# Substitutions in a minibinder against a bacterial acetyltransferase

The binder covered a patch of a bacterial acetyltransferase where loops bearing aromatic and aliphatic side chains met short strands and a basic, proline-containing stretch near the C-terminus. The binder, an 84-residue helical miniprotein, reached this surface through its helices and their connecting loops. All structures and outcomes here were computed predictions, plausible but untested by experiment.

Target sequence: MTAADGAEIYNPAPMRLGSHFILSQDGFLCGATHDYDDPAFPLLAYAMEFGAYGWVCARASVAPGVSMGEGAVLGLGSVATHTLEPWTVYAGSPAVRIKNRRRPPA

Starting binder: SRKLDLNSEADRAEIARLVRAEIETLRQQPADEWIREMIKIAEKVVSLVESGKLTWEQIAGDDEDGHPAFNLAAAILAGLVAPQ

This is the structural model for those sequences.
């Protein structure tokens, strides 16, 4: 996989990226946060999975613990806070389901 | 900072610029039929935007019968464009 310019992946826990997965310019896959309610501020790292043909559009971010199903899309500048269903388009901050994604032509 | 308006010529120019940037990302991927088709469809989205022919209903509505460009437009733009 070739990440676009400015794209960032922060994966202190395992992260799986499927074939043809696209992370566009300035996209961010975030695999960890801190427990702000604990005075020690411990790191909370999450395993994440991004299915084949998934697409994180430019400037979009995926929050810790969120995964993407095969063919799922996160639109430009959107922030995904829940796992995205396969072959479904999500957009907004927080991202909401917009419509089904058309599968690739044969 | 504000959502873009499909009825504004200036905002349509900005939308077209953002779609063209996404096309550049697609061109950097390993070339195959999947990527070539996505680029072709994305170029159609630019054409629809620049000509003023892309509507919110085409982005947000059910498009099982619609042109693939509307589905791709939703994927790229739904988070950026104001509902009608």
């Amino acid at each position: 996989m070739t990440a676009a310019d400015g794209a960032e992946i922060y994966n202190p826990a395992p992260m799986r990226l499927g074939s043809h997965f696209i992370l566009s310019q300035d996209g961010f896959l975030c695999g960890a946060t801190h427990d702000y309610d604990d005075p020690a501020f411990p790191l909370l790292a999450y395993a994440m999975e991004f299915g084949a043909y998934g697409w994180v559009c430019a400037r979009a971010s995926v929050a810790p613990g969120v995964s993407m199903g095969e063919g799922a899309v996160l639109g430009l500048g959107s922030v995904a806070t829940h796992t995205l269903e396969p072959w479904t388009v999500y957009a907004g901050s927080p991202a909401v389901r917009i419509k089904n994604r058309r599968r690739p032509p044969a | 900072s504000r959502k873009l308006d499909l009825n504004s010529e200036a905002d349509r120019a900005e939308i077209a610029r953002l779609v063209r940037a996404e096309i550049e990302t697609l061109r950097q991927q390993p070339a195959d039929e999947w990527i070539r088709e996505m680029i072709k469809i994305a170029e159609k989205v630019v054409s629809l935007v620049e000509s003023g022919k892309l509507t919110w209903e085409q982005i947000a509505g059910d498009d099982e019968d619609g042109h693939p460009a509307f589905n791709l437009a939703a994927a790229i733009l739904a988070g950026l464009v104001a509902p009608q």

Each design was made from, and compared with, the best one so far, called the reference. The starting binder was the first reference.

## Design 1: G66D

G66D came out ahead in the prediction. The binder's loop glycine had hydrogen bonded through its backbone to target R102. Aspartate kept that bond and formed a salt bridge with target K99, while binder D63 lost its own bridge to that lysine. Position 66 may have offered a better approach to the positive charge. This design became the reference.

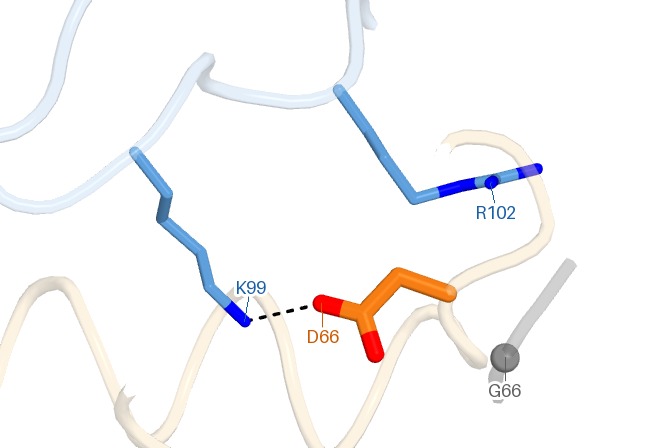
G66D beside target K99 and R102, with the old side chain in gray, the new one in orange and target residues in blue. These views use one predicted model apiece and draw its polar contacts as dashes; the text goes by what most predictions agree on, which may be fewer bonds.

## Design 2: A75T

With A75T, the design fell far behind in the prediction. In the binder's fourth helix, alanine had rested against target V73 and V89. Threonine still met V73 but touched target W55 in place of V89, suggesting that its branched side chain fitted poorly beside the valines.

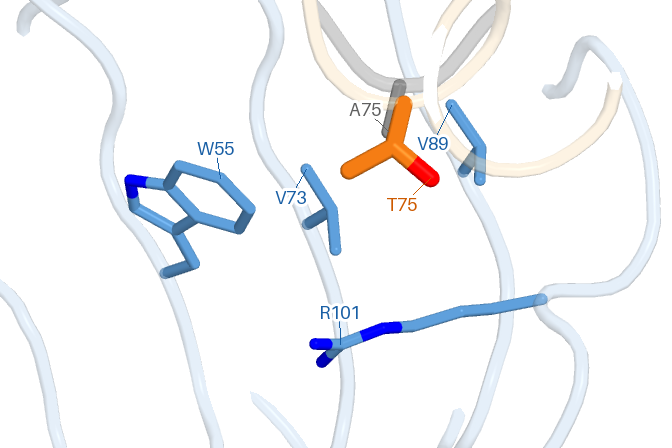
A75T with target W55, V73, V89 and R101.

## Design 3: E37N/A75S/I76L

The prediction put E37N/A75S/I76L ahead of the reference. Binder position 37, in the second helix, gave up its contact with target P105. Serine sat against target V73 and V89 as alanine had, and the new leucine preserved both the packing against target W55 and L76 and the backbone hydrogen bond to the latter. Elsewhere, binder D62 gained a salt bridge with target R97. This comparison could not apportion the credit, and all three substitutions were carried forward.

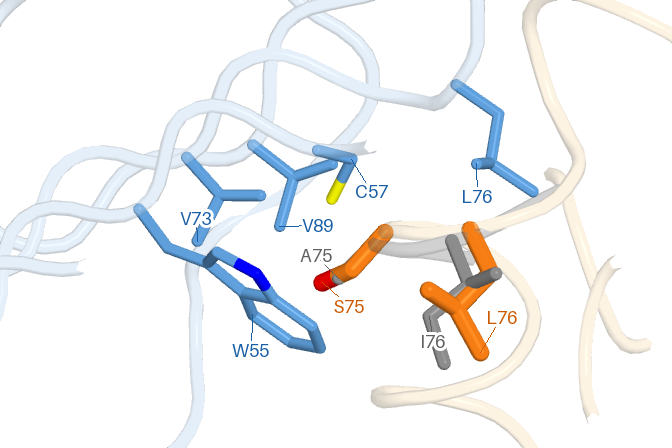
A75S and I76L with target W55, C57, V73, L76 and V89.

## Design 4: N71D/L72N

N71D/L72N came out far behind in the prediction. Binder N71 had hydrogen bonded to the backbone of target N100 and R102, and binder L72 had leaned on target W55. Both replacements only grazed target K99. Aspartate lacks the donor group of asparagine, and a polar amide replaces leucine poorly against an aromatic ring, so either change could have been costly.

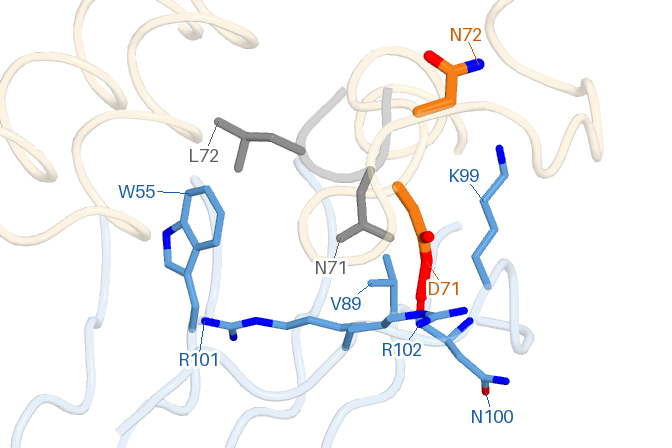
N71D/L72N with target W55, V89 and K99 through R102.

## Design 5: Q29I/G61W/N71E

Q29I/G61W/N71E trailed the reference by a wide margin in the prediction. Binder I29 stayed on target I22 and added T2, while binder W61 offered just the backbone bond to target K99 that glycine had made. Glutamate at 71 held on to target R101 and R102 but lost the bond to the N100 backbone. That loss was a plausible cause, although the other substitutions may have contributed.

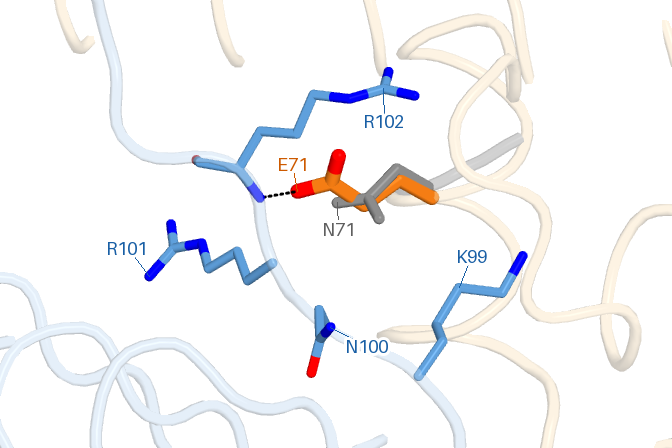
N71E with target K99, N100, R101 and R102.

## Design 6: S75A

S75A, a return to the starting residue, came out behind in the prediction. Both side chains lay against target V73 and V89, so the contacts did not explain the difference. The reversal did isolate one part of design 3: in this background serine was preferred, and it stayed.

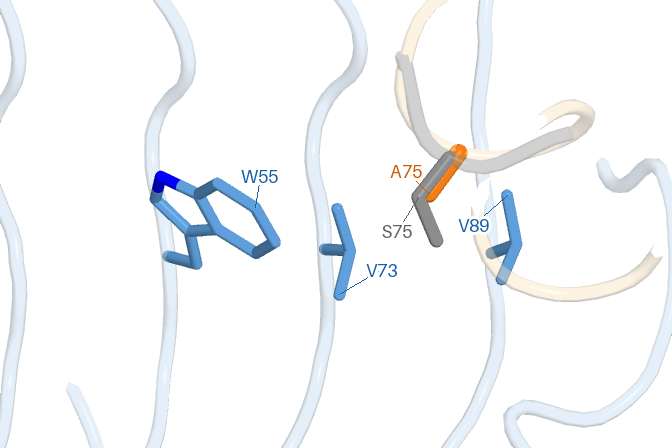
S75A with target W55, V73 and V89.

## Design 7: A60N/P68A/A78L

The prediction left A60N/P68A/A78L far behind. Binder position 60 lost its faint touch on target I98 and K99, and position 68 no longer met target R102. Leucine at 78 still contacted target I98, but the backbone bonds from binder Q58 and I59 to target K99 disappeared. Added bulk or the missing proline may have shifted the binder along this strand.

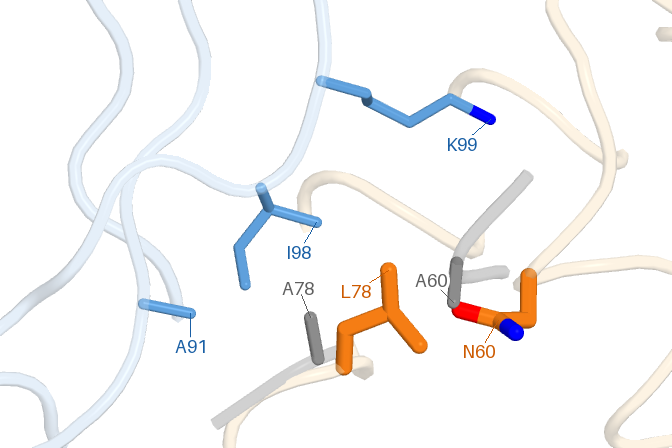
A78L and A60N with target A91, I98 and K99.

## Design 8: A74L/L80D

A74L/L80D finished far behind in the prediction. In the reference, binder A74 lay against target K99 and binder L80 against target L76. The variant could not be placed reliably on the target, leaving its contacts unknown. Crowding at 74 and a charge beside a hydrophobic partner at 80 were both possible causes.

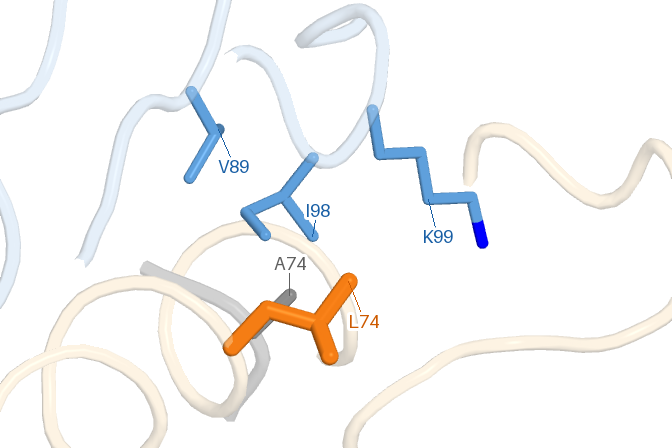
A74L with target V89, I98 and K99.

## Design 9: E22V/L76A

With E22V/L76A, the design dropped far behind in the prediction. Binder E22, in the first helix, had hydrogen bonded to target S24, W55 and the backbone of A58, while binder L76 had covered target W55 and L76. No trustworthy arrangement of the complex emerged. Valine cannot make those side-chain bonds and alanine offers little surface, so the pair probably removed much of the support around target W55.

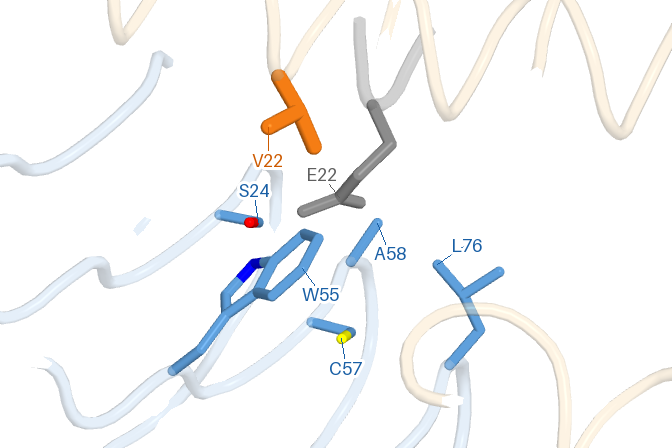
E22V with target S24, W55, C57, A58 and L76.

## Design 10: L26I/Q58N

L26I/Q58N came out behind in the prediction. Both conservative changes preserved the local contacts, binder position 26 with target W55 and the backbone of position 58 with target K99. Binder D62, however, let go of target R97 and K99, while the first helix and following loop gained contacts near the target's N-terminus. A small repositioning may have been responsible.

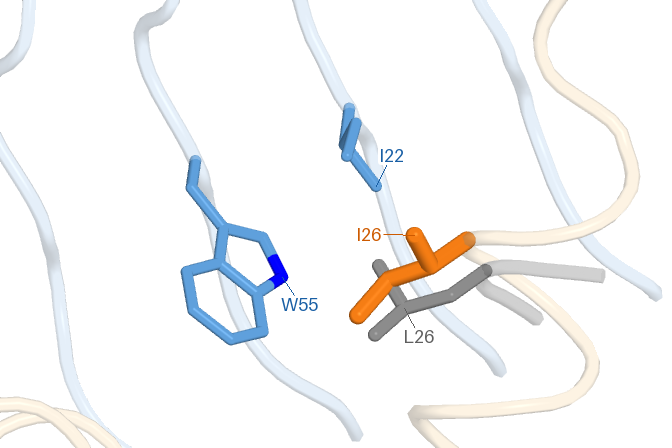
L26I with target I22 and W55.

## Design 11: A21Y/Q29L/A74W

The prediction placed A21Y/Q29L/A74W far behind the reference. Binder A21 had only brushed target Q25, while binder Q29 and A74 had met target I22 and K99, respectively. The new complex was too uncertain to read. As in design 8, a large residue had replaced A74, which suggested limited room there, though neither design changed it alone.

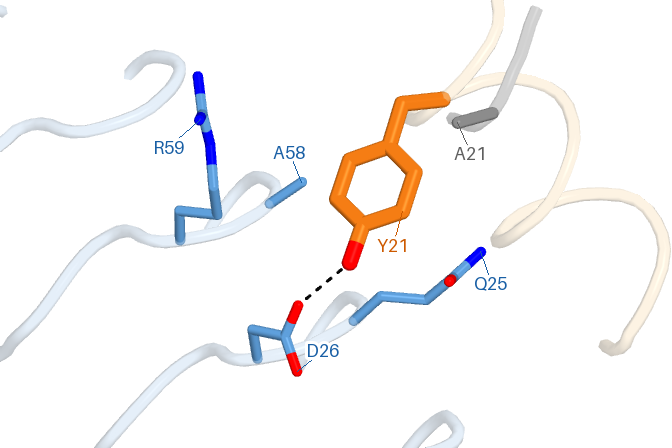
A21Y with target Q25, D26, A58 and R59.

## Design 12: A78V

A78V fell behind in the prediction. Valine touched target I98 just as alanine had, but binder Q58 lost its backbone bond to target K99, and binder D62 lost target R97 and K99. Similar losses had accompanied leucine in design 7. A larger side chain here probably held the neighbouring part of the binder away from the strand.

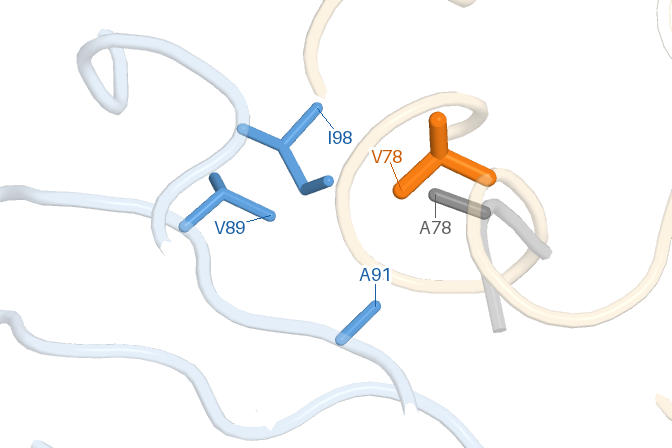
A78V with target V89, A91 and I98.

## Design 13: N71Q

N71Q alone came out far behind in the prediction. Asparagine had bonded to the backbone of target N100 and R102 and nestled against R101 and R102, whereas glutamine scarcely reached R102. Binder D66 and P68 also lost their contacts with that arginine. Since the amide group was retained, the extra methylene most likely put it out of register with the target backbone.

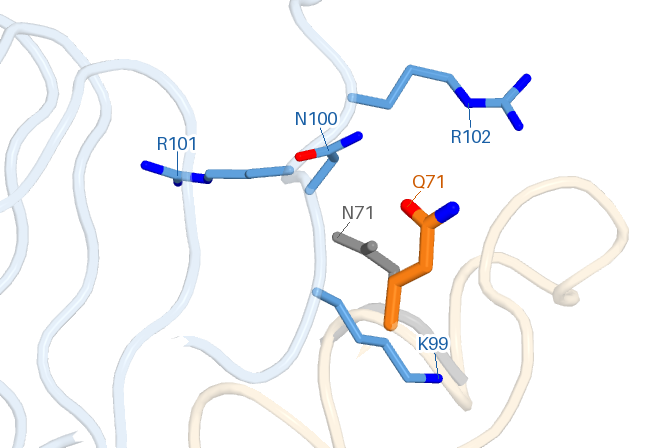
N71Q with target K99, N100, R101 and R102.

## Design 14: W34Y/L80I

W34Y/L80I moved ahead in the prediction. In the binder's second helix, tryptophan had packed among target Y53, W87, R101 and P104. Tyrosine kept Y53 and P104, exchanged W87 for H20, and hydrogen bonded to R101. Isoleucine at 80 maintained the contact with target L76, and binder E33 and M38 gained target A106 and P104, respectively, although binder D62 lost its contacts. A smaller ring bearing a hydroxyl may have suited this partly polar site, but its effect was not separated from that of L80I. Both entered the reference.

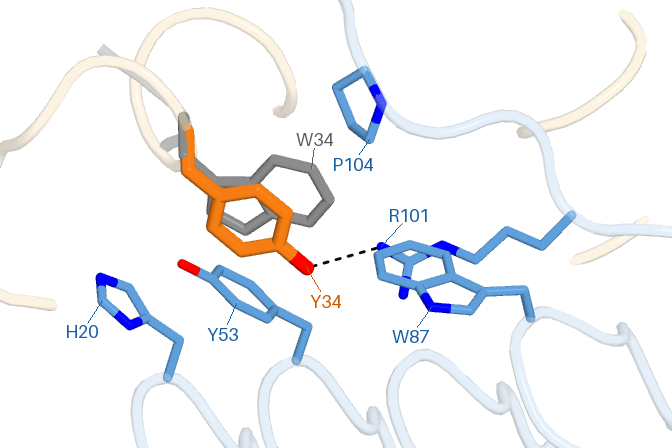
W34Y with target H20, Y53, W87, R101 and P104.

## Design 15: Y34R/M38W

Y34R/M38W landed far behind the new reference in the prediction. Arginine retained target Y53 and P104, but lost H20 and the bond to R101, and brought its positive charge close to target R103. Tryptophan at 38 left target W55 and P104 for I22, Y53 and R101, and binder N71 lost its bond to target N100. Repulsion and crowding could both have played a part.

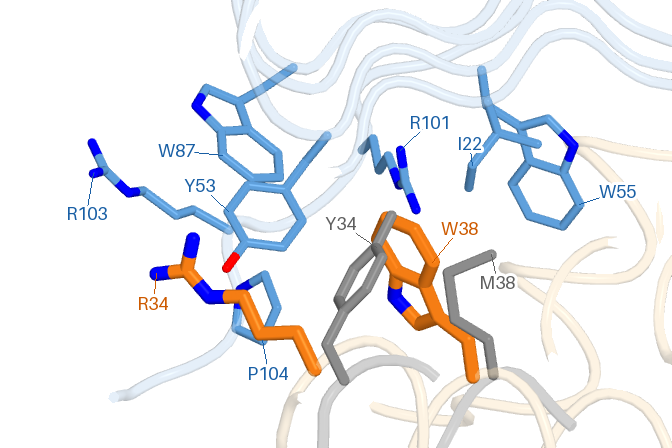
Y34R/M38W with target I22, Y53, W55, W87, R101, R103 and P104.

## Design 16: Q58D/D66E

Q58D/D66E came out about level with the reference in the prediction. Binder position 58 lost its backbone bond to target K99. Glutamate at 66 kept the salt bridge to that lysine but not the backbone bond to target R102. The charge pairing seemed to tolerate either acid, and neither substitution was adopted.

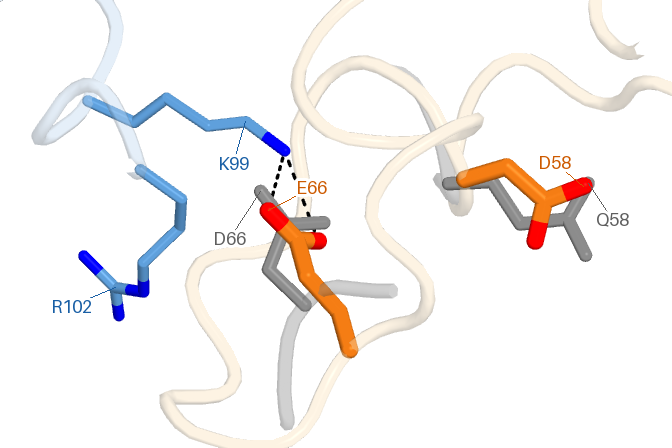
D66E and Q58D with target K99 and R102.

## Design 17: Y34P/G61N

The prediction put Y34P/G61N far behind. Of the tyrosine's target partners, proline kept only Y53, and nearby binder residues lost contacts with target P104, P105 and A106. Binder N61 gained a backbone bond to target K99, which glycine had only skimmed in this reference. Proline lacks both an aromatic ring and a backbone NH, and may have unsettled the second helix against the target's tail.

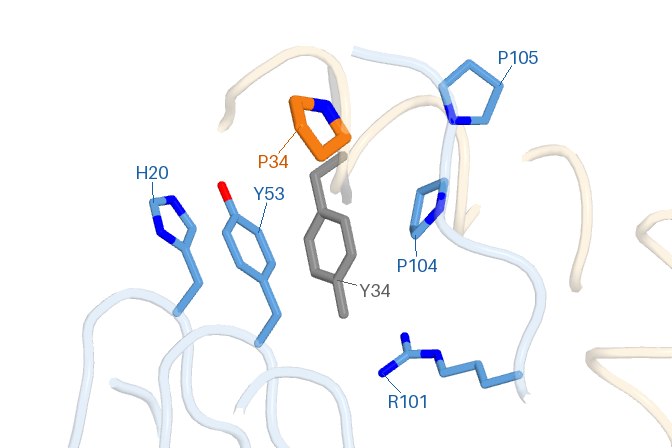
Y34P with target H20, Y53, R101, P104 and P105.

## Design 18: Q29M/N71Q

Q29M/N71Q ended up far behind in the prediction. Methionine touched target T2 and I22, as the glutamine it replaced had done. Binder Q71 lay against target R102 but lost R101 and the bonds to the target backbone. In light of design 13, N71Q was the likelier cause.

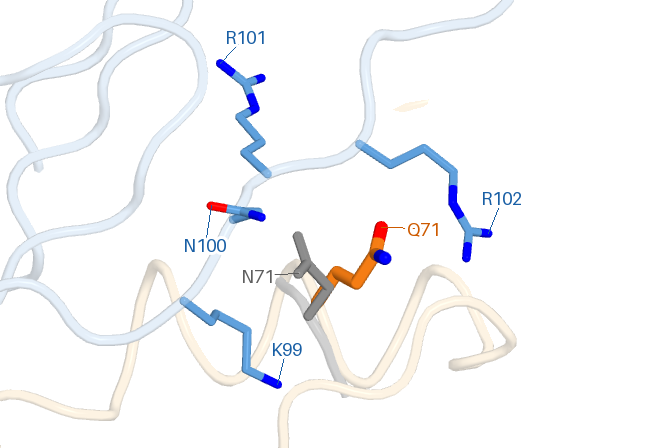
N71Q beside target K99 through R102.

## The resulting binder

Design 14 was the best overall, carrying W34Y/E37N/G66D/A75S/I76L/L80I. It came out far ahead of the starting binder in the prediction, and its interface was modelled with confidence.

Final binder: SRKLDLNSEADRAEIARLVRAEIETLRQQPADEYIRNMIKIAEKVVSLVESGKLTWEQIAGDDEDDHPAFNLAASLLAGIVAPQ

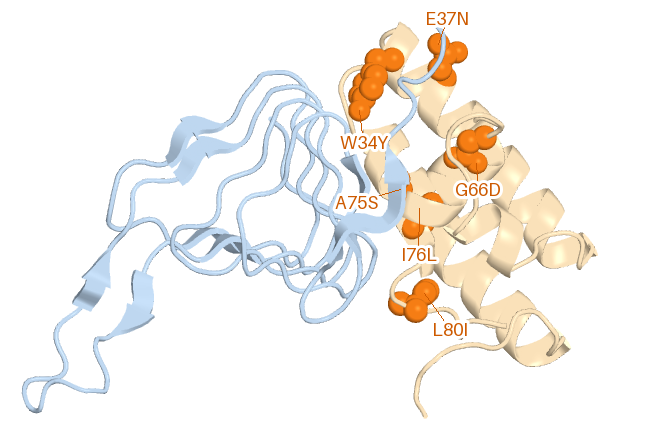
The whole final complex, with the target in pale blue, the binder in pale orange and side chains that differ from the start as orange spheres.

## What the predictions favored against this target

The clearest preference was for asparagine at binder position 71, whose short amide bonded to the backbone of target N100 and R102. Glutamine alone was very costly, and designs containing either acid there also fell far behind. Nearby, the predictions favored an acidic residue at binder position 66 to pair with target K99.

Around target W55, the favored designs kept the hydrogen bonds of binder E22 and the hydrophobic side chains of binder M38, L72 and position 76, with an aliphatic residue at 80 against target L76. At binder position 34 they had an aromatic ring against target Y53 and P104, with tyrosine also bonding to R101. Evidence for these positions came from combined substitutions.

Facing the target's strands, the predictions favored small side chains on the fourth helix: serine at 75, alanine at 78 and probably alanine at 74. They argued against branching or bulk at those positions and, less directly, against arginine or proline at 34 and polar replacements at 72 and 80.